Biochemist: The binder, a nanobody, covers a patch of bacterial 8-oxo-dGTP diphosphatase where an exposed strand runs beside the acidic end of a helix, with a few loop residues around them. Both chains are numbered sequentially from the first residue shown.

Target sequence: MKKVEVVAAILMHNDEILCAQRAENKLEYISKKFEFPGGKIEAGETHQEALKRELQEELDINPEINELYLTVVHQYPDFELTMHSFVCKMPNRKITLKEHISYVWLKKEDFLELDWAAADLPIVYKMMQDE

Starting nanobody, the first incumbent: QVQLVESGGGLVQAGGSLRLSCAASGSIYEIISMGWYRQAPGKQREVVATSTSGGKNSYADSVKGRFTISRDNDKNTVDLQMNNLKPEDTADYYCRAILRTDPVQWEIYWGQGTQVTVSS

Predicted structure:
């Protein structure tokens, strides 16, 4: 069983959160789904180092990485994903997409109008339940 | 450039029915969600029903079983069939859409509203 460990950013500005849409992929279960931005942890990186690198590469931003929010273990058909999500407070909503095809800033009550990747849903549900 | 225009509001007796319609027009690349919100005098705006492009419909508890949302993706319209209306359904009803006018950024758009008055 292939295992992948990733970090993800819950990018917040006031009460809105960045939701980014993945590009088309041959794996249907992630193709064009919405997600919290992030990526694989590379050898020798801390979670914070990996997340800072991924955010610079994907969105051209360098926010402060705040607290761990939720770790999700999700079984996809082809691999097991462990995802560590972190709160990242933004001074503004300025981003530059380099890999994702689209994005939206939404309040948490609007999250279920998007088609989320399955591994991201536990984070979505937790945020909608939290005050 | 993008406009959401509501129609179908009016005065109706309790127990009656109304059908609201909203049409989105302008330079629209894609609509991911359309829905209806309402605001009664002196109250905050609240969600009534939403419908996603994937066909997922959602309803406020107060309207379940009485209201039905439907979309026509070819016409970029969303309708709200309101049956068994009650005086507490009296409000301004607003169409809302999550859509994009370019390939990249989704945004929320609102209509100007249509008034529904349900008399007892």
């Amino acid at each position: 069983m292939k295992k992948v460990e990733v970090v993800a950013a819950i990018l917040m500005h006031n009460d809105e959160i960045l939701c980014a849409q993945r590009a088309e992929n041959k794996l249907e279960y992630i193709s064009k789904k919405f997600e919290f931005p992030g990526g694989k942890i590379e050898a020798g990186e801390t979670h914070q180092e990996a997340l800072k690198r991924e955010l610079q590469e994907e969105l051209d931003i360098n926010p402060e990485i705040n607290e761990l929010y939720l770790t999700v273990v999700h079984q996809y058909p082809d691999f097991e994903l462990t995802m560590h999500s972190f709160v990242c407070k933004m001074p503004n909503r300025k981003i530059t997409l380099k890999e994702h095809i689209s994005y939206v800033w939404l309040k948490k009550e609007d999250f279920l109008e998007l088609d989320w990747a399955a591994a991201d849903l536990p984070i979505v549900y937790k945020m909608m339940q939290d005050e | 450039q993008v406009q959401l225009v509501e129609s179908g509001g009016g005065l109706v007796q309790a127990g009656g029915s109304l059908r609201l319609s909203c049409a989105a027009s302008g330079s629209i690349y894609e609509i991911i969600s359309m829905g209806w919100y309402r605001q009664a005098p002196g109250k905050q705006r609240e969600v009534v029903a939403t419908s996603t492009s994937g066909g997922k419909n959602s309803y406020a508890d107060s309207v379940k079983g009485r209201f039905t949302i439907s979309r026509d993706n070819d016409k970029n319209t969303v309708d709200l069939q309101m049956n068994n209306l009650k005086p507490e359904d009296t409000a301004d009803y607003y169409c809302r859409a999550i859509l994009r006018t370019d390939p990249v950024q989704w945004e929320i758009y609102w209509g100007q509203g249509t008034q529904v008055t349900v008399s007892s």

What holds the two together?

Structural biologist: Structures and binding effects here are all computed predictions, not measurements. In the model, CDR3 does most of the work. Binder Val104 and Trp106 pair backbone to backbone with target Tyr103, while Arg96 forms salt bridges with target Asp110 and Glu113. Ser33 in CDR1 and Thr50 and Thr52 in CDR2 also sit against Glu113, and Ile32 packs on target Phe34.

Biochemist: Take Arg96Asn with Trp106Leu, both in CDR3. Arg96 holds the two acids; Trp106 packs on target Phe34, Tyr103 and Val104 and hydrogen-bonds to Ser102. What happens?

Structural biologist: The variant ranks lower, so the incumbent stays. Asn96 keeps a hydrogen bond to Glu113 but no salt bridge. Leu106 still packs on the strand and Phe34, without the hydrogen bond to Ser102. Losing a positive charge beside two acids probably hurts, though the pair can't be separated.

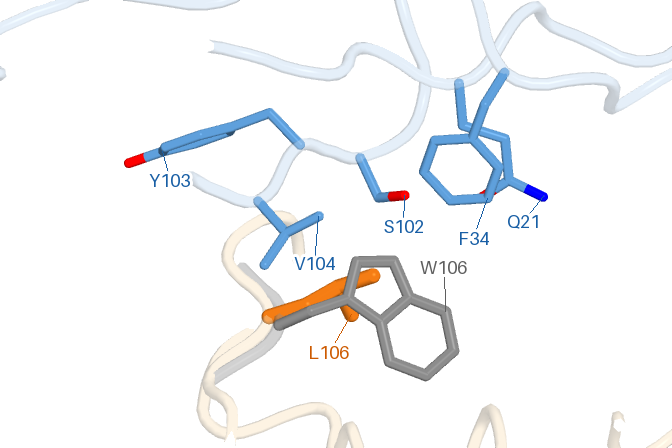
Trp106Leu in close-up, with the old side chain gray, the new one orange and target residues Gln21, Phe34, Ser102, Tyr103 and Val104 blue. In every panel, a dashed line is a polar contact in that particular model; a bond that most other predictions lack is treated as absent in the text.

Biochemist: Next, Gln105Glu with Glu107Arg, also in CDR3. Gln105 hydrogen-bonds to target Tyr103 and packs on it; Glu107 has no steady contact. Does swapping these charges matter?

Structural biologist: Predicted binding is stronger, and this variant becomes the incumbent. Glu105 keeps both contacts with Tyr103, Arg107 still touches nothing steadily, and Trp106 now packs on Ser102 too. A negative charge at 105 may suit the nearby target Arg93, but the contacts don't show which change helps.

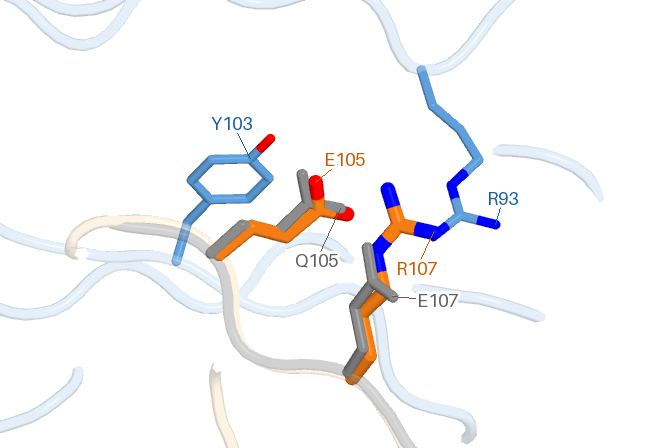
Gln105Glu and Glu107Arg, shown with target residues Arg93 and Tyr103.

Biochemist: On that new incumbent, consider Lys56Arg in CDR2 with Arg96Asn and Ile108Thr in CDR3. Lys56 only grazes target Leu112, Arg96 has its salt bridges, and Ile108 packs on target Leu106.

Structural biologist: The variant ranks far lower and is dropped. The nanobody settles in a different pose: Arg56 packs on Leu112, Asn96 has no lasting partner, and Thr108 now meets target Val73 and His74. Losing the charge at 96 and the greasy side chain at 108 may both loosen the original placement, but their shares are unknown.

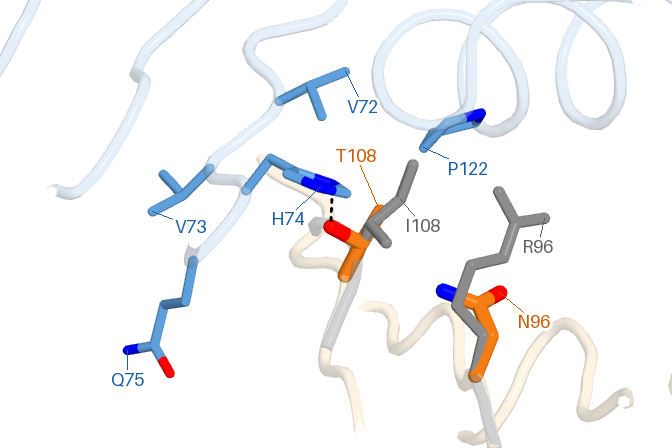
Ile108Thr and Arg96Asn, with the old binder laid onto the new pose, near target residues Val72, Val73, His74, Gln75 and Pro122.

Biochemist: Now Ser33Asp in CDR1 with Glu105Phe in CDR3. Ser33 hydrogen-bonds to target Glu113 and packs on it; Glu105 does the same with Tyr103. Can an acid and an aromatic ring take over?

Structural biologist: Together they are predicted to impair binding severely, and the incumbent stands. The model finds no placement it can trust, so there are no new contacts to read. Asp33 would put one negative charge near another, a likely problem, but Glu105Phe may contribute as well.

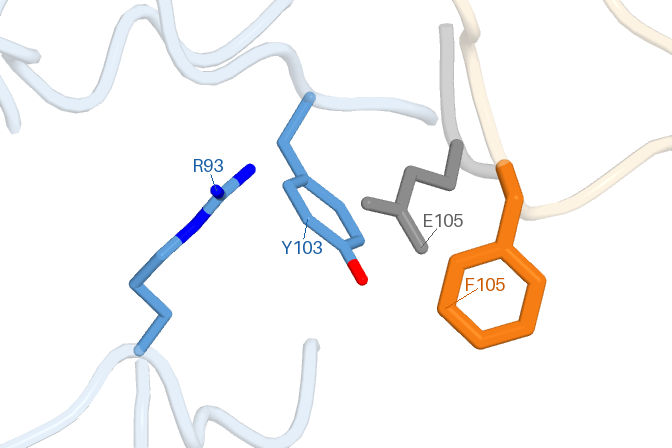
Glu105Phe, with the variant laid onto the earlier design's pose, beside target residues Arg93 and Tyr103.

Biochemist: Val104Pro is a single change in CDR3. Val104 packs on target Leu97 and pairs through its backbone with Tyr103. Does proline fit there?

Structural biologist: It ranks lower, so valine stays. Yet Pro104 is modelled with the same backbone pairing and packs on both Leu97 and Tyr103. The contacts don't explain the drop.

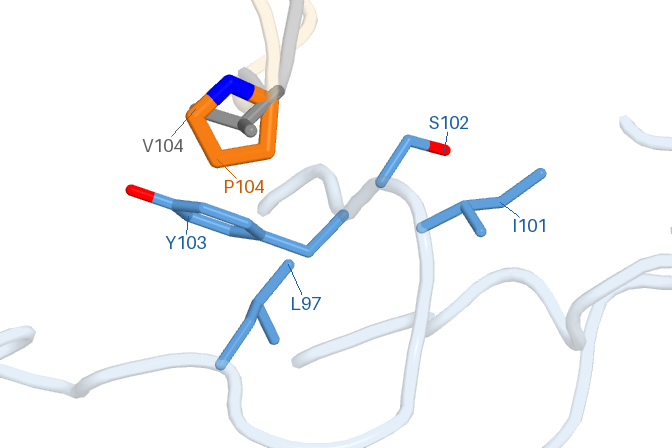
Val104Pro, with target residues Leu97, Ile101, Ser102 and Tyr103.

Biochemist: What about a larger greasy residue at that position, Val104Ile, combined with Ser33Ile in CDR1? Val104 has the contacts just described, and Ser33 still sits on Glu113.

Structural biologist: Predicted binding is much weaker, and neither change is kept. Again the prediction fails to commit to a pose. Ile33 can't replace serine's side-chain hydrogen bond to Glu113, which is a plausible cause, but Val104Ile isn't cleared by this pairing.

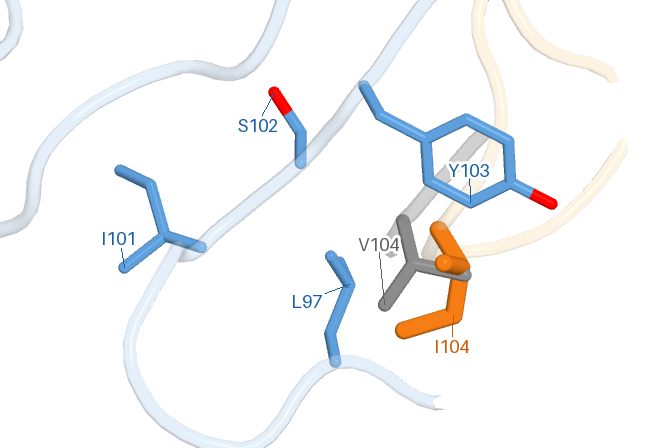
Val104Ile, with target residues Leu97, Ile101, Ser102 and Tyr103.

Biochemist: Then Ser33His alone isolates the CDR1 position. Serine offers a small hydroxyl to Glu113; histidine is bigger but still polar.

Structural biologist: This single change ranks far lower, and the incumbent keeps Ser33. No reliable binding pose emerges. Since histidine can also hydrogen-bond, its size is the likelier obstacle, and the aspartate and isoleucine variants also carried larger side chains here.

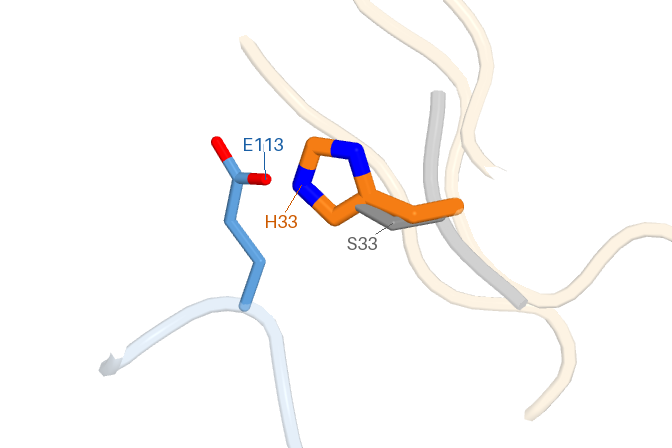
Ser33His, facing target residue Glu113.

Biochemist: Consider three residues at the margins: Lys56Tyr in CDR2, with Arg100Gln and Pro103Val in CDR3. Lys56 lies loosely by target Leu112, while Arg100 and Pro103 skim Ile101 and Ser102.

Structural biologist: The trio is predicted to impair binding, so it isn't carried forward. Tyr56 and Val103 keep the same slight contacts, and Gln100 now reaches only Ser102. Such small shifts don't account for the result, nor do they show which change matters.

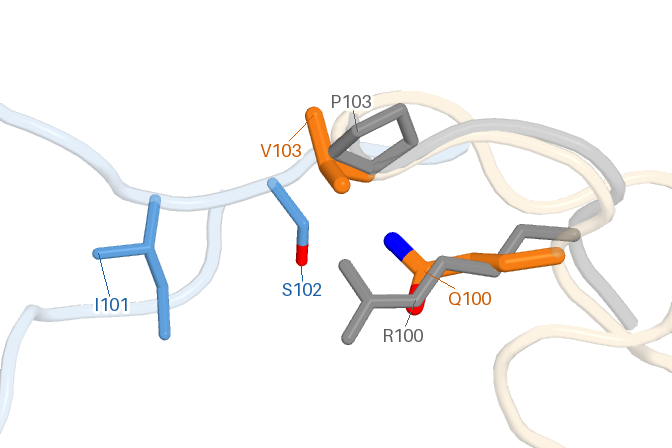
Pro103Val and Arg100Gln, with target residues Ile101 and Ser102.

Biochemist: Thr50Ser in CDR2 looks gentle: it removes one methyl group from a residue packed on Glu113. It comes with Arg100His in CDR3, where arginine lightly touches Ile101 and Ser102.

Structural biologist: The variant nevertheless ranks far lower and is set aside. Its modelled pose is too uncertain to give contacts. Less packing from the smaller Ser50 could contribute, but the change at Arg100 is an equally open suspect.

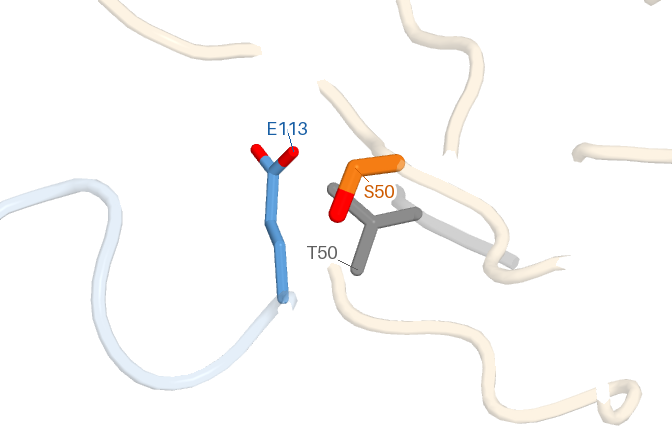
Thr50Ser, beside target residue Glu113.

Biochemist: Back to CDR3 with Trp106Phe alone. In the incumbent, Trp106 packs on target Phe34, Ser102, Tyr103 and Val104, hydrogen-bonds to Ser102, and pairs through its backbone with Tyr103.

Structural biologist: Predicted binding is stronger, and Phe106 joins the incumbent. It gives up the Ser102 hydrogen bond and the packing on Tyr103, but keeps the backbone pairing and the packing on Phe34, Ser102 and Val104. A smaller aromatic ring may simply fit better here.

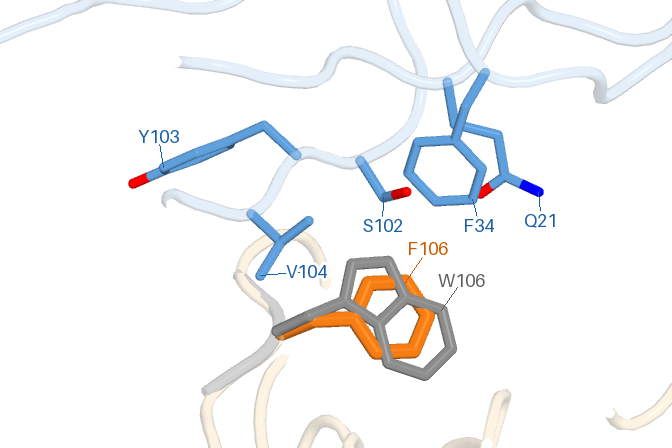
Trp106Phe, with target residues Gln21, Phe34, Ser102, Tyr103 and Val104.

Biochemist: Glu105Met tests the neighbouring position by itself. It removes the charge but leaves a long side chain; Glu105 hydrogen-bonds to Tyr103 and packs on it.

Structural biologist: The variant ranks lower, and glutamate stays. Met105 still packs on Tyr103 but makes no hydrogen bond. Packing alone apparently doesn't make up for the lost polar, charged group.

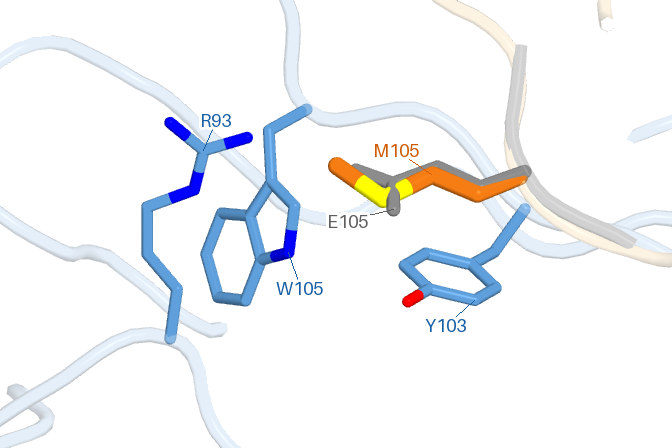
Glu105Met, with target residues Arg93, Tyr103 and Trp105.

Biochemist: Next is a triple: Ile32Phe in CDR1, Thr52Gln in CDR2 and Ile98Arg in CDR3. Ile32 packs on target Phe34 and Leu114, Thr52 on Glu113, and Ile98 on Leu106 and Glu113.

Structural biologist: Predicted binding is far weaker, and all three are discarded. The model offers no dependable pose. Larger side chains at three packed positions could crowd the interface, but nothing here singles one out.

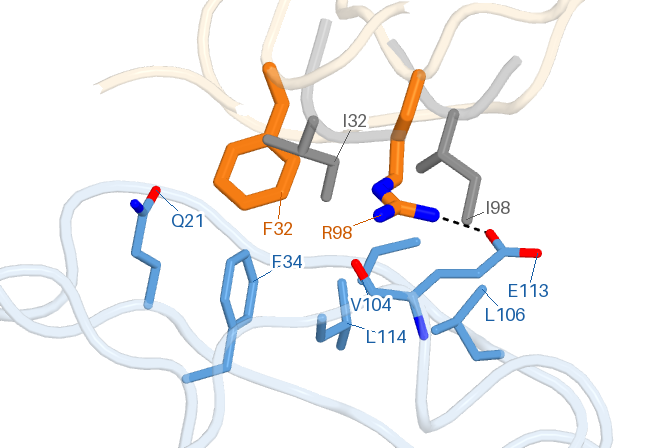
Ile98Arg and Ile32Phe, with target residues Gln21, Phe34, Val104, Leu106, Glu113 and Leu114.

Biochemist: Now Tyr29Arg and Glu30Asp in CDR1 with Gly54Ile in CDR2. None of the three original residues has a steady target contact. Can changes there count?

Structural biologist: The variant ranks higher and becomes the incumbent. Ile54 packs on target Asp115, while Arg29 and Asp30 remain without steady contacts; Phe106 no longer packs on Phe34. Ile54 supplies a side chain where glycine has none, a likely benefit, though the CDR1 changes may also contribute.

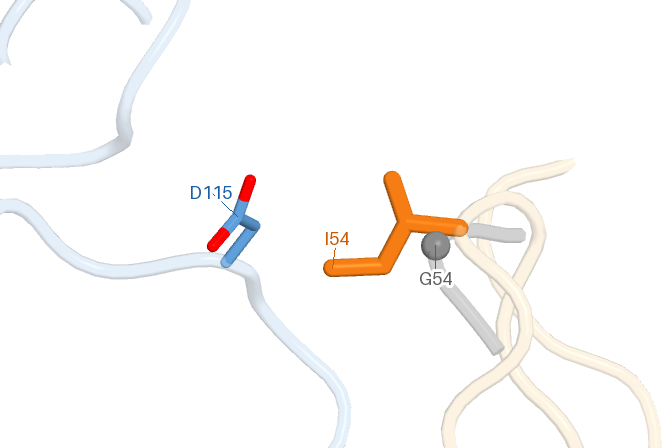
Gly54Ile, beside target residue Asp115.

Biochemist: Ile98Ser and Val104His make two greasy CDR3 positions polar. Ile98 packs on Glu113; Val104 packs on Leu97 and Tyr103 and pairs with Tyr103's backbone.

Structural biologist: They are predicted to impair binding badly, so both originals stay. The contacts look richer, if anything: Ser98 hydrogen-bonds to Glu113, and His104 keeps valine's contacts while its side chain bonds to the backbone of Ile101. Lost hydrophobic character may outweigh those gains, but the contacts themselves don't explain the fall.

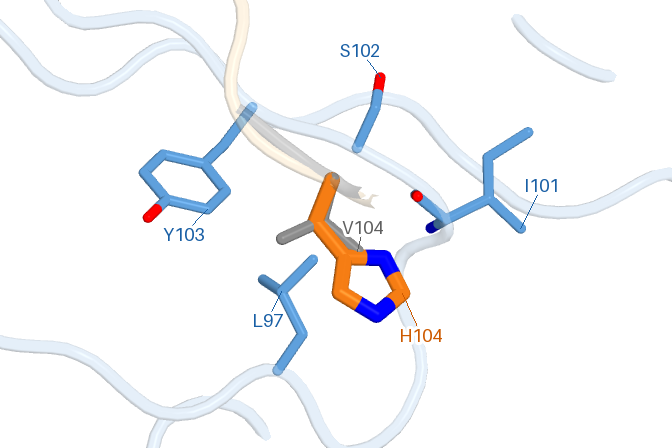
Val104His, with target residues Leu97, Ile101, Ser102 and Tyr103.

Biochemist: Does position 106 need a ring? Phe106Val asks that directly. Phe106 now packs on Ser102 and Val104 of the target and pairs with Tyr103's backbone.

Structural biologist: The variant ranks far lower, and phenylalanine stays. Val106 retains the backbone pairing and packs on Tyr103 and Val104, but loses Ser102. The small, non-aromatic side chain probably covers too little of this surface.

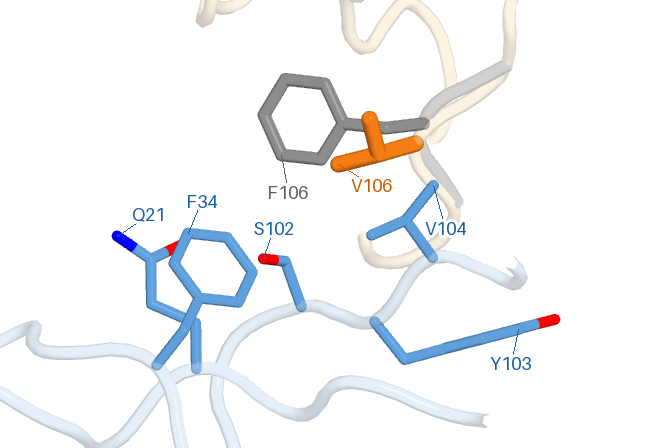
Phe106Val, with target residues Gln21, Phe34, Ser102, Tyr103 and Val104.

Biochemist: And Glu105Asp, which keeps the charge but shortens the side chain? In the current incumbent, Glu105 forms a salt bridge with target Arg93 as well as its hydrogen bond and packing with Tyr103.

Structural biologist: Predicted binding is weaker, so Glu105 remains. Asp105 still packs on Tyr103 but loses the salt bridge and the hydrogen bond, while Phe106 regains packing on Phe34. The shorter acid probably doesn't reach far enough.

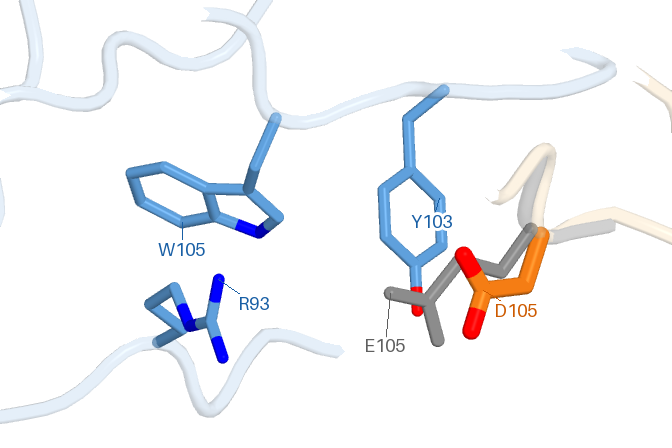
Glu105Asp, with target residues Arg93, Tyr103 and Trp105.

Biochemist: Which design stands at the end, and how does it compare with the start?

Structural biologist: The best is the incumbent carrying Tyr29Arg, Glu30Asp, Gly54Ile, Gln105Glu, Trp106Phe and Glu107Arg. It ranks far higher than the starting nanobody, with a confidently predicted interface.

Final nanobody: QVQLVESGGGLVQAGGSLRLSCAASGSIRDIISMGWYRQAPGKQREVVATSTSIGKNSYADSVKGRFTISRDNDKNTVDLQMNNLKPEDTADYYCRAILRTDPVEFRIYWGQGTQVTVSS

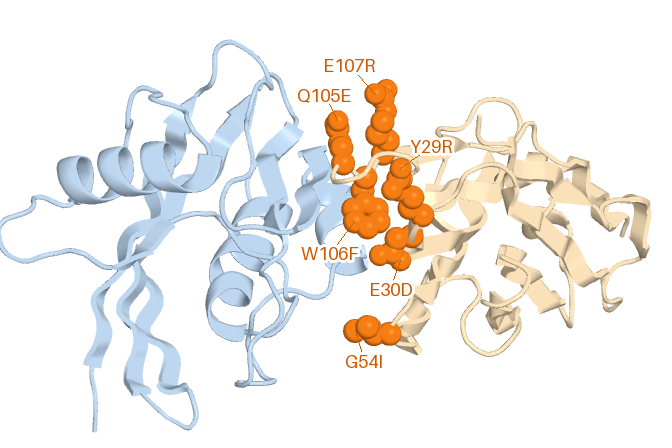
The whole final complex, with the target pale blue, the binder pale orange and the side chains that differ from the start as orange spheres.

Biochemist: What, then, does this target want from a binder?

Structural biologist: The predictions favor a CDR3 that pairs with the strand at Tyr103. Position 105 favors glutamate, long enough to reach Arg93 and Tyr103; methionine and the shorter aspartate each rank lower alone. Position 106 favors an aromatic ring, with phenylalanine ahead of tryptophan and valine far behind. Valine suits 104: proline alone ranks lower, while isoleucine and histidine were tried only in combinations that fared badly.

Around Glu113, keep Ser33 small, since histidine alone is heavily penalized. Arg96 has a sensible charge match with Asp110 and Glu113, and both variants lacking it rank lower, though always with other changes. Keeping Ile32, Thr50, Thr52, Ile98 and Ile108 is prudent for the same qualified reason. A greasy side chain at 54 can add packing on Asp115, but its own share of the gain is unproven. Avoid bulk at 33, loss of the ring at 106 and loss of the long acid at 105. Also, don't judge a change by its contact list alone: Val104Pro keeps its contacts and still ranks lower.